User: A phenylalanine juts from a helix of this target, a bacterial KTSC domain-containing protein. How does the starting antibody Fv meet it?

Target: MRRKPVNSASVRSIGWQDGTLEVEFVSGDVYQYFEVSEFTYAALVRSDSIGRFINTRIKPHHDFKEV

Starting design: VH: QVHLQQSGAELLRPGTSVKMSCKASGYTDDIYSMGWTKQRPGHGLEWIGDIFPDVDLGNYNEKFKGKATLTADKSSSTAYMQFSSLTSEDSAIYYCARDSQGRKTGTNMDYWGQGTSVTVSS VL: DIILTQDELSNPVTSGESVSISCRSSKSLLNSLGKNRLNWFLQRPGQSPQLLIYLASNRFSGVSDRFSGSGSGTDFTLEISRVKAEDVGVYYCQQSINDLLTFGGGTKLEIK

Computed backbone of the complex, before any changes:
């Protein structure tokens, strides 16, 4: 999945396609989160802190896998 | 457990605006987004839109774009809906409902406010 | 847009009997992860709607096991066993497949 760099202490890049959010962490780990709506992705992109949004709105609420 | 308290009934003239509120208390960290629904007498439920309170970003039913404006105040855990250019067809009960849409659970609109009655009289 | 169609019940239901309420969707509600994004709500007279069933078949917390949901894709059913006076109201199906929510027209349950 194509990702774009973000300004975050914990996240290196994010991408979204067809309801799947892909997150590359600064550790090098890559995770896919499922059923992330386009509206939710727009909210993530516009948030004050991408890392905090992921920790509070994505991780607790979406199924995921490491890739 | 979350509680949603909506603002009181409104009696308004055509062509005016109204702003109603939905205050969340209790386990507000479980709110993914806040949704809004219209119900006219003798009609079913009609989804207006929803909002992410911490980003102040609304998602709207196309029918209500330009009519409804969704906003939120994170510090008071309050969501707002403003209707403009009121007509008699805007007379309805308006509900807010929590969307706890962890896609893990699949739930949405699992807790509802008591409703705000809006009457637009000519 | 996705249209949800609910039929009217043809007769009032006798207390203690079972009833089935149907919901048909103009498009499949089965997503790529195998989840049916269909919910059921009850609105009792004078009250706000309440969630009964989510993802077609899962009972929401505190909902009686007299309620069960079934179906997949475009055809869904809510079954209410041993119908009680407290079950009177309007039942709505609702879809959430694509960020644009829609409700069915509702099915009124009456007891006699």
């Amino acid at each position: 999945m194509r990702r774009k760099p973000v300004n975050s202490a914990s996240v290196r890049s994010i991408g979204w396609q067809d309801g799947t959010l892909e997150v590359e962490f600064v550790s090098g780990d890559v995770y896919q989160y499922f059923e992330v709506s386009e509206f939710t992705y727009a909210a993530l992109v516009r948030s004050d802190s991408i890392g905090r949004f992921i920790n509070t709105r994505i991780k607790p609420h979406h199924d995921f896998k490491e890739v | 457990q979350v509680h949603l308290q909506q603002s009181g009934a409104e009696l308004l003239r055509p062509g005016t605006s109204v702003k109603m509120s939905c205050k969340a208390s209790g386990y507000t960290d479980d709110i993914y987004s806040m949704g809004w629904t219209k119900q006219r007498p003798g009609h079913g439920l009609e989804w207006i839109g929803d909002i992410f309170p911490d980003v102040d970003l609304g998602n709207y039913n196309e029918k209500f774009k330009g009519k409804a404006t969704l906003t939120a105040d994170k510090s008071s855990s309050t969501a707002y809906m403003q209707f403009s250019s009121l007509t008699s067809e805007d007379s309805a009960i308006y509900y807010c409902a929590r969307d706890s849409q962890g896609r893990k659970t699949g739930t949405n609109m699992d807790y509802w406010g008591q409703g705000t009655s809006v009457t637009v009289s000519s | 847009d996705i249209i949800l169609t609910q039929d009217e019940l043809s007769n009032p239901v006798t207390s203690g009997e079972s009833v089935s309420i149907s919901c048909r969707s103009s498009k499949s509600l089965l997503n790529s992860l195998g989840k049916n994004r269909l919910n059921w709500f009850l609105q009792r007279p004078g009250q706000s709607p309440q969630l009964l069933i989510y993802l077609a078949s899962n009972r929401f917390s505190g909902v009686s096991d007299r309620f069960s949901g079934s179906g997949s894709g475009t055809d869904f059913t809510l079954e209410i066993s041993r119908v009680k006076a407290e079950d009177v109201g309007v039942y709505y199906c609702q879809q959430s497949i694509n960020d644009l929510l829609t409700f069915g027209g509702g099915t009124k349950l009456e007891i006699k």

Advisor: The heavy chain (HC) surrounds that residue, Phe39, with CDR-H2, while the light chain (LC) reaches Glu35, Ser37 and Asp63. Numbering is sequential along each chain, and residues without HC or LC are the target's. All structures and outcomes here are computed predictions, so real binding may differ.

User: HC Leu57 rests against Phe39, Ala42, Ala43 and Arg46, and LC Asp99 hydrogen-bonds to Ser37. What does HC L57I + LC D99L do?

Advisor: It ranks lower, with no reliable pose. Leucine cannot keep that hydrogen bond, and isoleucine may fit differently, but either swap could be responsible.

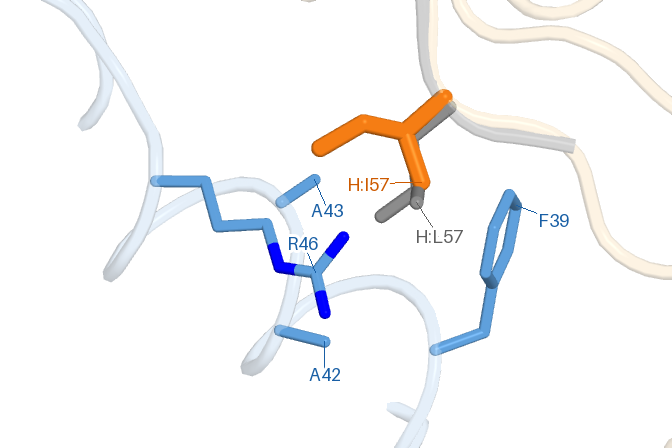
HC L57I overlaid near Phe39, Ala42, Ala43 and Arg46, with the old side chain gray, the new orange and target residues blue. Only one of the repeated predictions is pictured each time, with dashes for its possible hydrogen bonds; a bond that most other predictions lack is treated as absent in the text.

User: HC Gly58 grazes Phe39. What about HC G58A?

Advisor: It is predicted to be harmless but no better, so the baseline, the best design so far, stays. Alanine also just grazes Phe39, probably adding little.

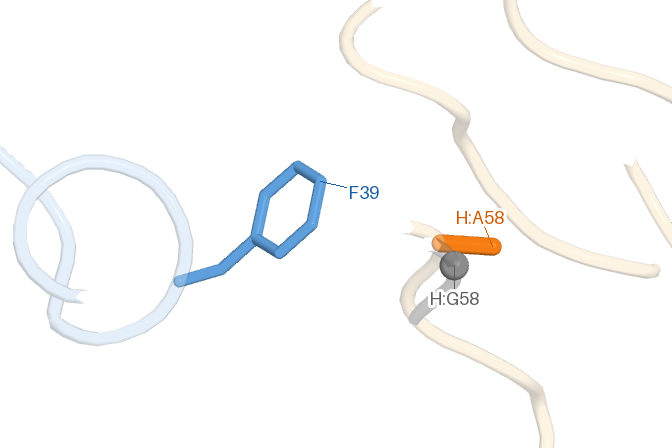
HC G58A beside Phe39.

User: HC L57Y + LC N31H changes that same leucine and an asparagine hydrogen-bonded to Glu35. How does it fare?

Advisor: The pair is expected to hurt, and its placement is uncertain. Tyrosine may crowd the helix, or histidine may suit Glu35 poorly.

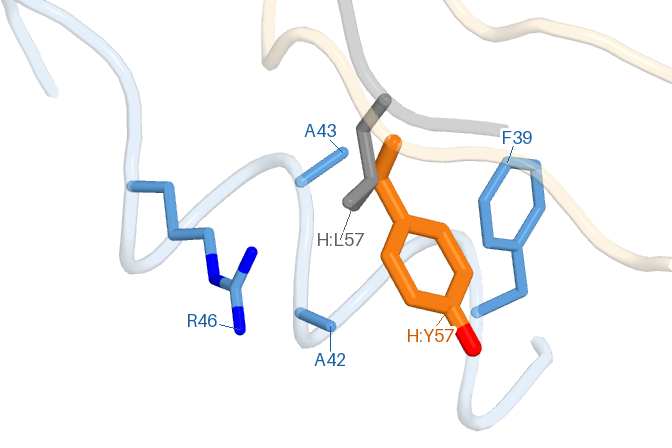
HC L57Y overlaid near Phe39, Ala42, Ala43 and Arg46.

User: HC Phe52 lies against Phe39, Thr40 and Ala43. And HC F52W?

Advisor: It ranks higher and becomes the baseline. Tryptophan keeps Phe39 and Thr40 and trades Ala43 for Arg57, while HC Tyr32 gains Arg57 and loses a hydrogen bond to His62. The larger ring probably spans this surface better.

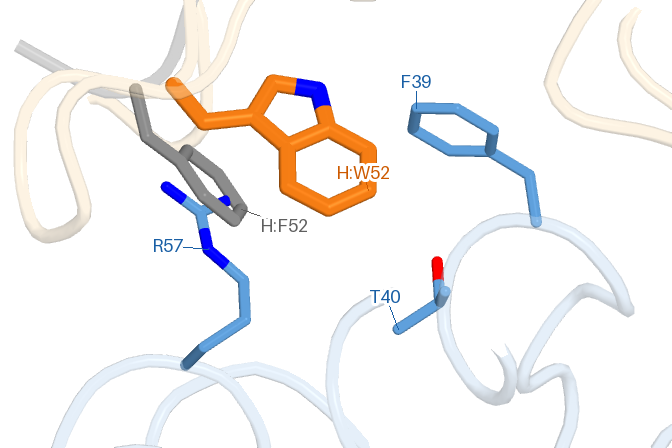
HC F52W with Phe39, Thr40 and Arg57, in the new pose.

User: What about HC I31L + HC D54S + LC S32G + LC D99E? HC Asp54 brushes Arg57, LC Asp99 now bonds to Ser37 and Thr40, and the others lack steady contacts.

Advisor: This variant ranks far lower, without a dependable pose. Glutamate may overshoot those hydroxyls, though no swap is isolated.

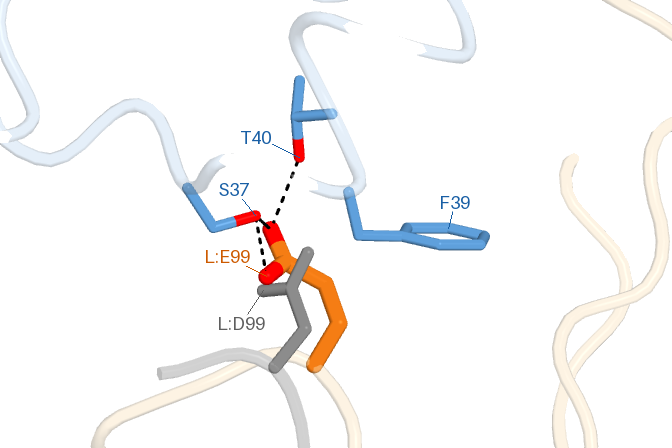
LC D99E near Ser37, Phe39 and Thr40.

User: HC K104N + LC D99L replaces a lysine leaning on His61, plus that aspartate. What happens?

Advisor: It is expected to hurt badly, and no clear pose emerges. Losing the lysine's packing or the aspartate's hydrogen bonds could explain it.

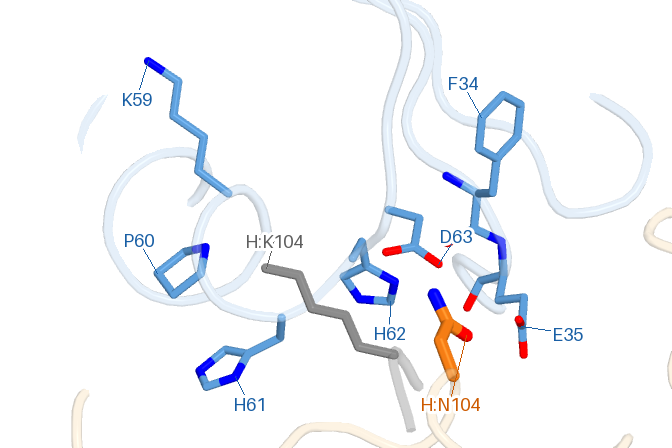
HC K104N overlaid near Glu35, His61, His62 and Asp63.

User: And HC Y32F + HC G58N + HC R103Y + LC L33R? HC Tyr32 packs and bonds with Arg57, HC Gly58 grazes Phe39, HC Arg103 grazes His61, and LC Leu33 currently holds nothing steadily.

Advisor: Together they are predicted to be very harmful. With no trustworthy pose, the cause stays unknown.

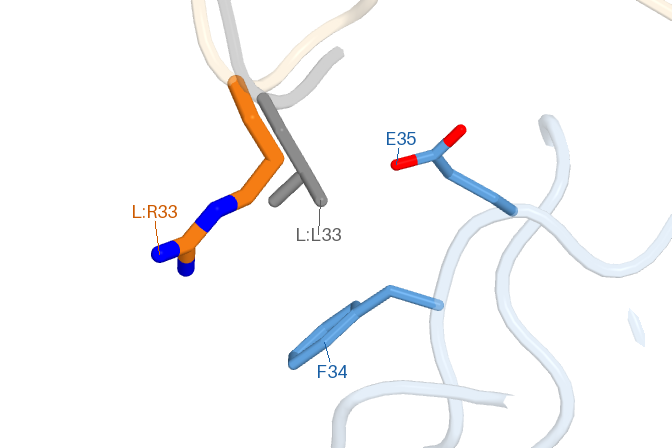
LC L33R overlaid near Phe34 and Glu35.

User: Neither residue changed in HC P53V + HC D99E has a steady target contact. Does it matter?

Advisor: The pair is expected to help and is carried forward. Neither new residue makes steady contact, but the pose shifts: HC Gln101 meets Phe39, and HC Arg103 and HC Lys104 form backbone hydrogen bonds with His61. The effect may come through loop shape.

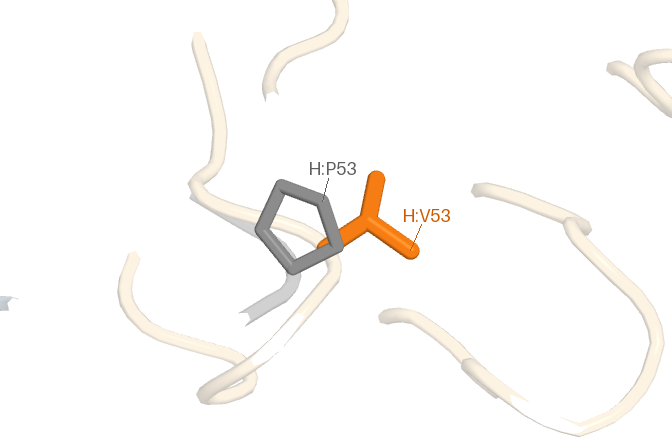
HC P53V in the new pose, with no target residue nearby.

User: HC N108T + LC L100R also changes residues without steady contacts. What follows?

Advisor: A far lower ranking and an unresolved pose. The contacts don't explain it; these residues may support the loops.

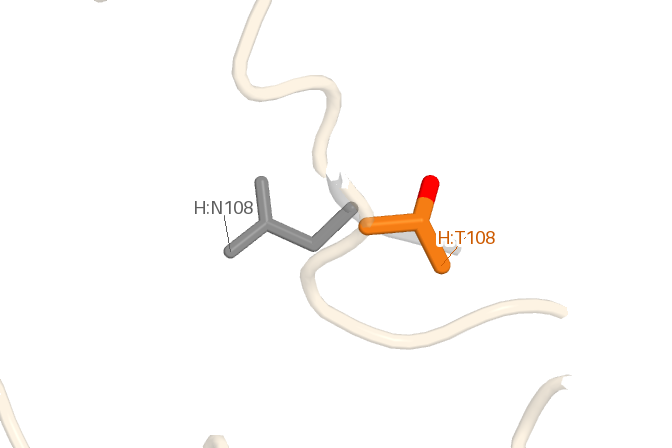
HC N108T, with no target residue nearby.

User: What about HC Q101E + HC G102E + HC R103E + LC N98T? HC Gln101 touches Phe39, HC Gly102 skims His61 and His62, HC Arg103 contacts Glu35, His61 and His62, and LC Asn98 has no steady partner.

Advisor: It ranks lower. The pose shifts, HC Glu101 moves to Thr56 and Pro60, LC Thr98 brushes His61, and the other two glutamates hold nothing. Reversing the arginine's charge near Glu35 is a plausible cause.

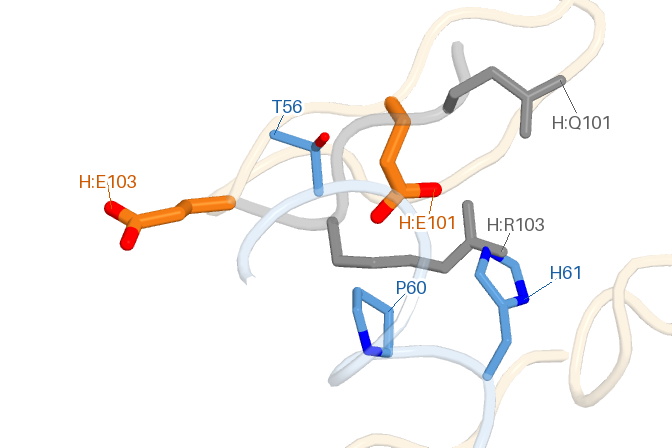
HC Q101E + HC R103E with Thr56, Pro60 and His61, in the new pose.

User: And HC D29Q + HC Y32Q + HC K104G + LC D99R? HC Asp29 grazes Arg57, HC Tyr32 contacts Arg57 and His61, HC Lys104 holds His61, and LC Asp99 bonds to Ser37 and the Phe39 backbone.

Advisor: This is expected to hurt severely, leaving no credible pose. Several contacts are at risk, and arginine cannot accept hydrogen bonds as aspartate does.

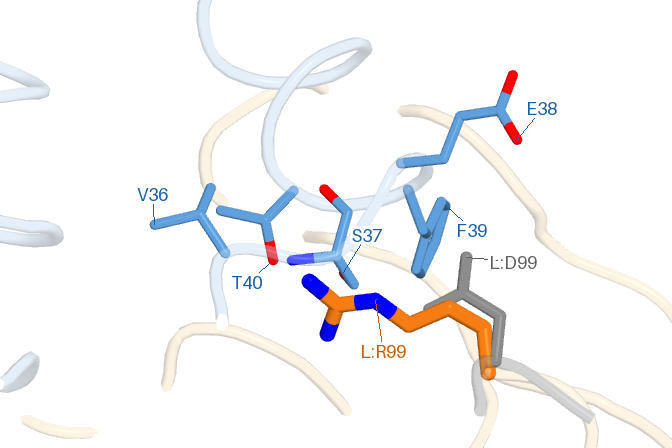
LC D99R overlaid near Ser37, Glu38, Phe39 and Thr40.

User: HC Gly102 still skims the histidines, and LC Lys35 now lacks a steady partner. What does HC G102E + LC K35R do?

Advisor: It ranks higher, giving a new baseline. LC Arg35 forms salt bridges with Glu35 and Asp63, while HC Glu102 holds nothing. Elsewhere, HC Asp30 pairs with Arg52 and HC Ile31 meets Phe53 and Arg57, though HC Asp54 loses its bridge to Arg57. Arginine's broad charged tip likely suits the two acids, but its share isn't isolated.

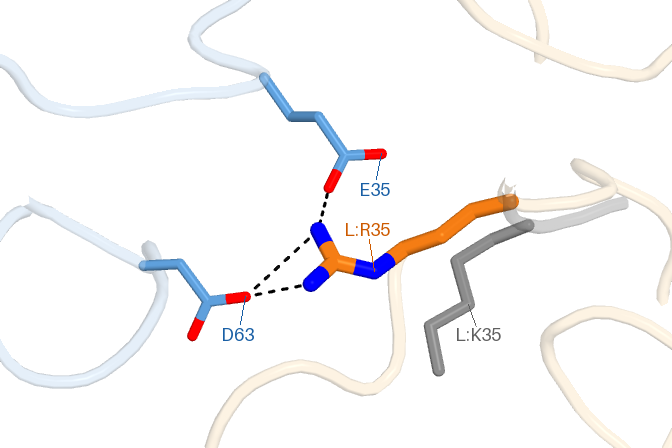
LC K35R with Glu35 and Asp63.

User: HC Asn108 has no steady contact, and LC Arg37 forms a salt bridge with Glu35. How about HC N108A + LC R37H?

Advisor: It is predicted to be very harmful, with no settled pose. Mostly neutral histidine would forfeit the bridge, and the asparagine may again matter structurally.

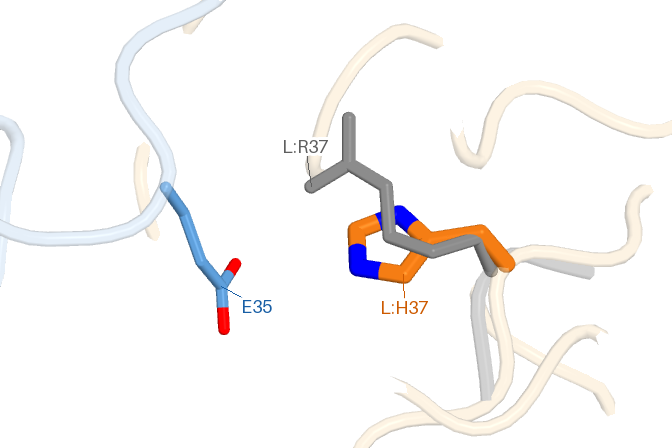
LC R37H near Glu35.

User: HC Ser33 makes no steady contact. What about HC S33I?

Advisor: The swap is expected to hurt. Isoleucine only brushes Phe39, while HC Asp30 and HC Ile31 lose their recent contacts, despite gains at HC Tyr32 and HC Asp54. Its bulk may displace CDR-H1.

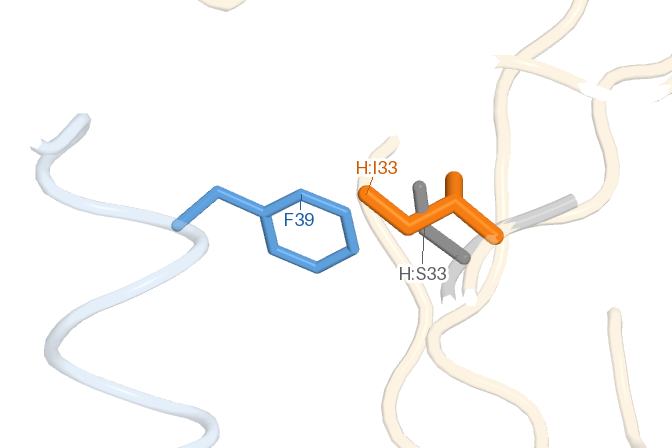
HC S33I beside Phe39.

User: In HC D54E + HC Q101E + HC D110A + LC N98T, HC Gln101 grazes His61 and the rest lack steady contacts. The result?

Advisor: The set is predicted to be helpful and joins the baseline. HC Glu101 still grazes His61, HC Glu54 sits near the like-charged Asp48, and the others stay out of contact. These contacts don't account for the gain.

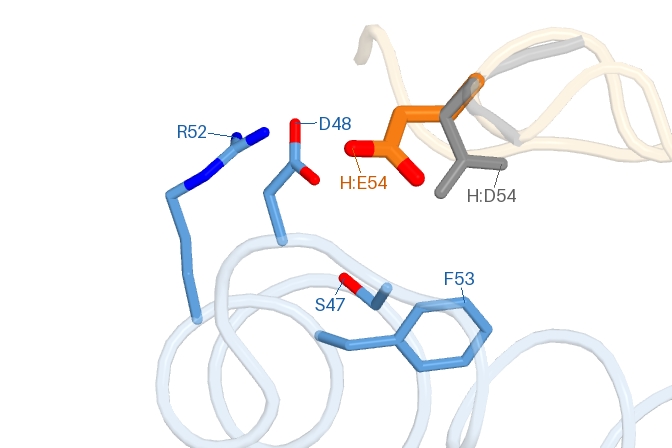
HC D54E near Ser47, Asp48, Arg52 and Phe53.

User: And HC S33I + LC R37H, changing the noncontacting serine and the arginine paired with Glu35?

Advisor: It ranks lower. Isoleucine now packs against Phe39, and histidine keeps a hydrogen bond to Glu35 without the salt bridge. Both may cost something, since isoleucine alone also ranks lower.

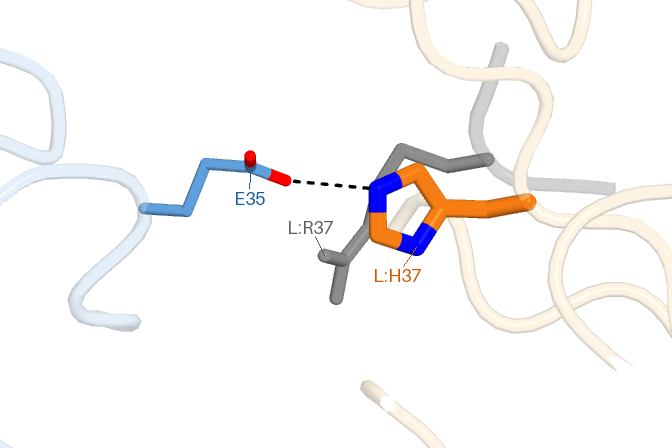
LC R37H with Glu35.

User: Which design is best overall?

Advisor: The one carrying HC F52W + P53V + D54E + D99E + Q101E + G102E + D110A and LC K35R + N98T. It ranks far above the start, with a confidently predicted interface.

Final design: VH: QVHLQQSGAELLRPGTSVKMSCKASGYTDDIYSMGWTKQRPGHGLEWIGDIWVEVDLGNYNEKFKGKATLTADKSSSTAYMQFSSLTSEDSAIYYCARESEERKTGTNMAYWGQGTSVTVSS VL: DIILTQDELSNPVTSGESVSISCRSSKSLLNSLGRNRLNWFLQRPGQSPQLLIYLASNRFSGVSDRFSGSGSGTDFTLEISRVKAEDVGVYYCQQSITDLLTFGGGTKLEIK

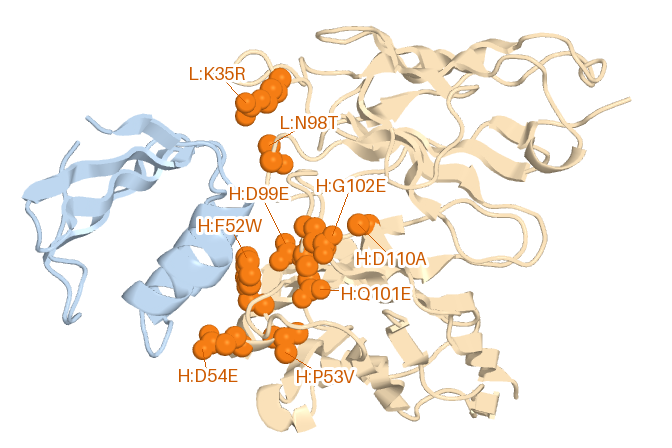
The final complex, target pale blue and binder pale orange, with changed side chains as orange spheres.

User: What does this target want from a binder?

Advisor: The predictions favor hydrophobic cover over Phe39 and its neighbors: tryptophan at HC 52, the only improvement isolated by a single swap, flanked by HC Ile31, HC Val55 and HC Leu57. They also favor complementary charges. In the final model, LC Arg35, LC Arg37 and HC Lys104 serve the Glu35 and Asp63 patch, while HC Asp30 pairs with Arg52, HC Glu99 with Arg57, and HC Lys74 with Asp48. LC Asp99 supplies a short hydrogen-bond acceptor for Ser37 and the Phe39 backbone.

They argue against isoleucine at HC 33. Every variant replacing HC Leu57, HC Tyr32, HC Arg103, HC Lys104, HC Asn108, LC Arg37 or LC Asp99 also ranks lower, so those look worth keeping, although each such swap comes bundled with others.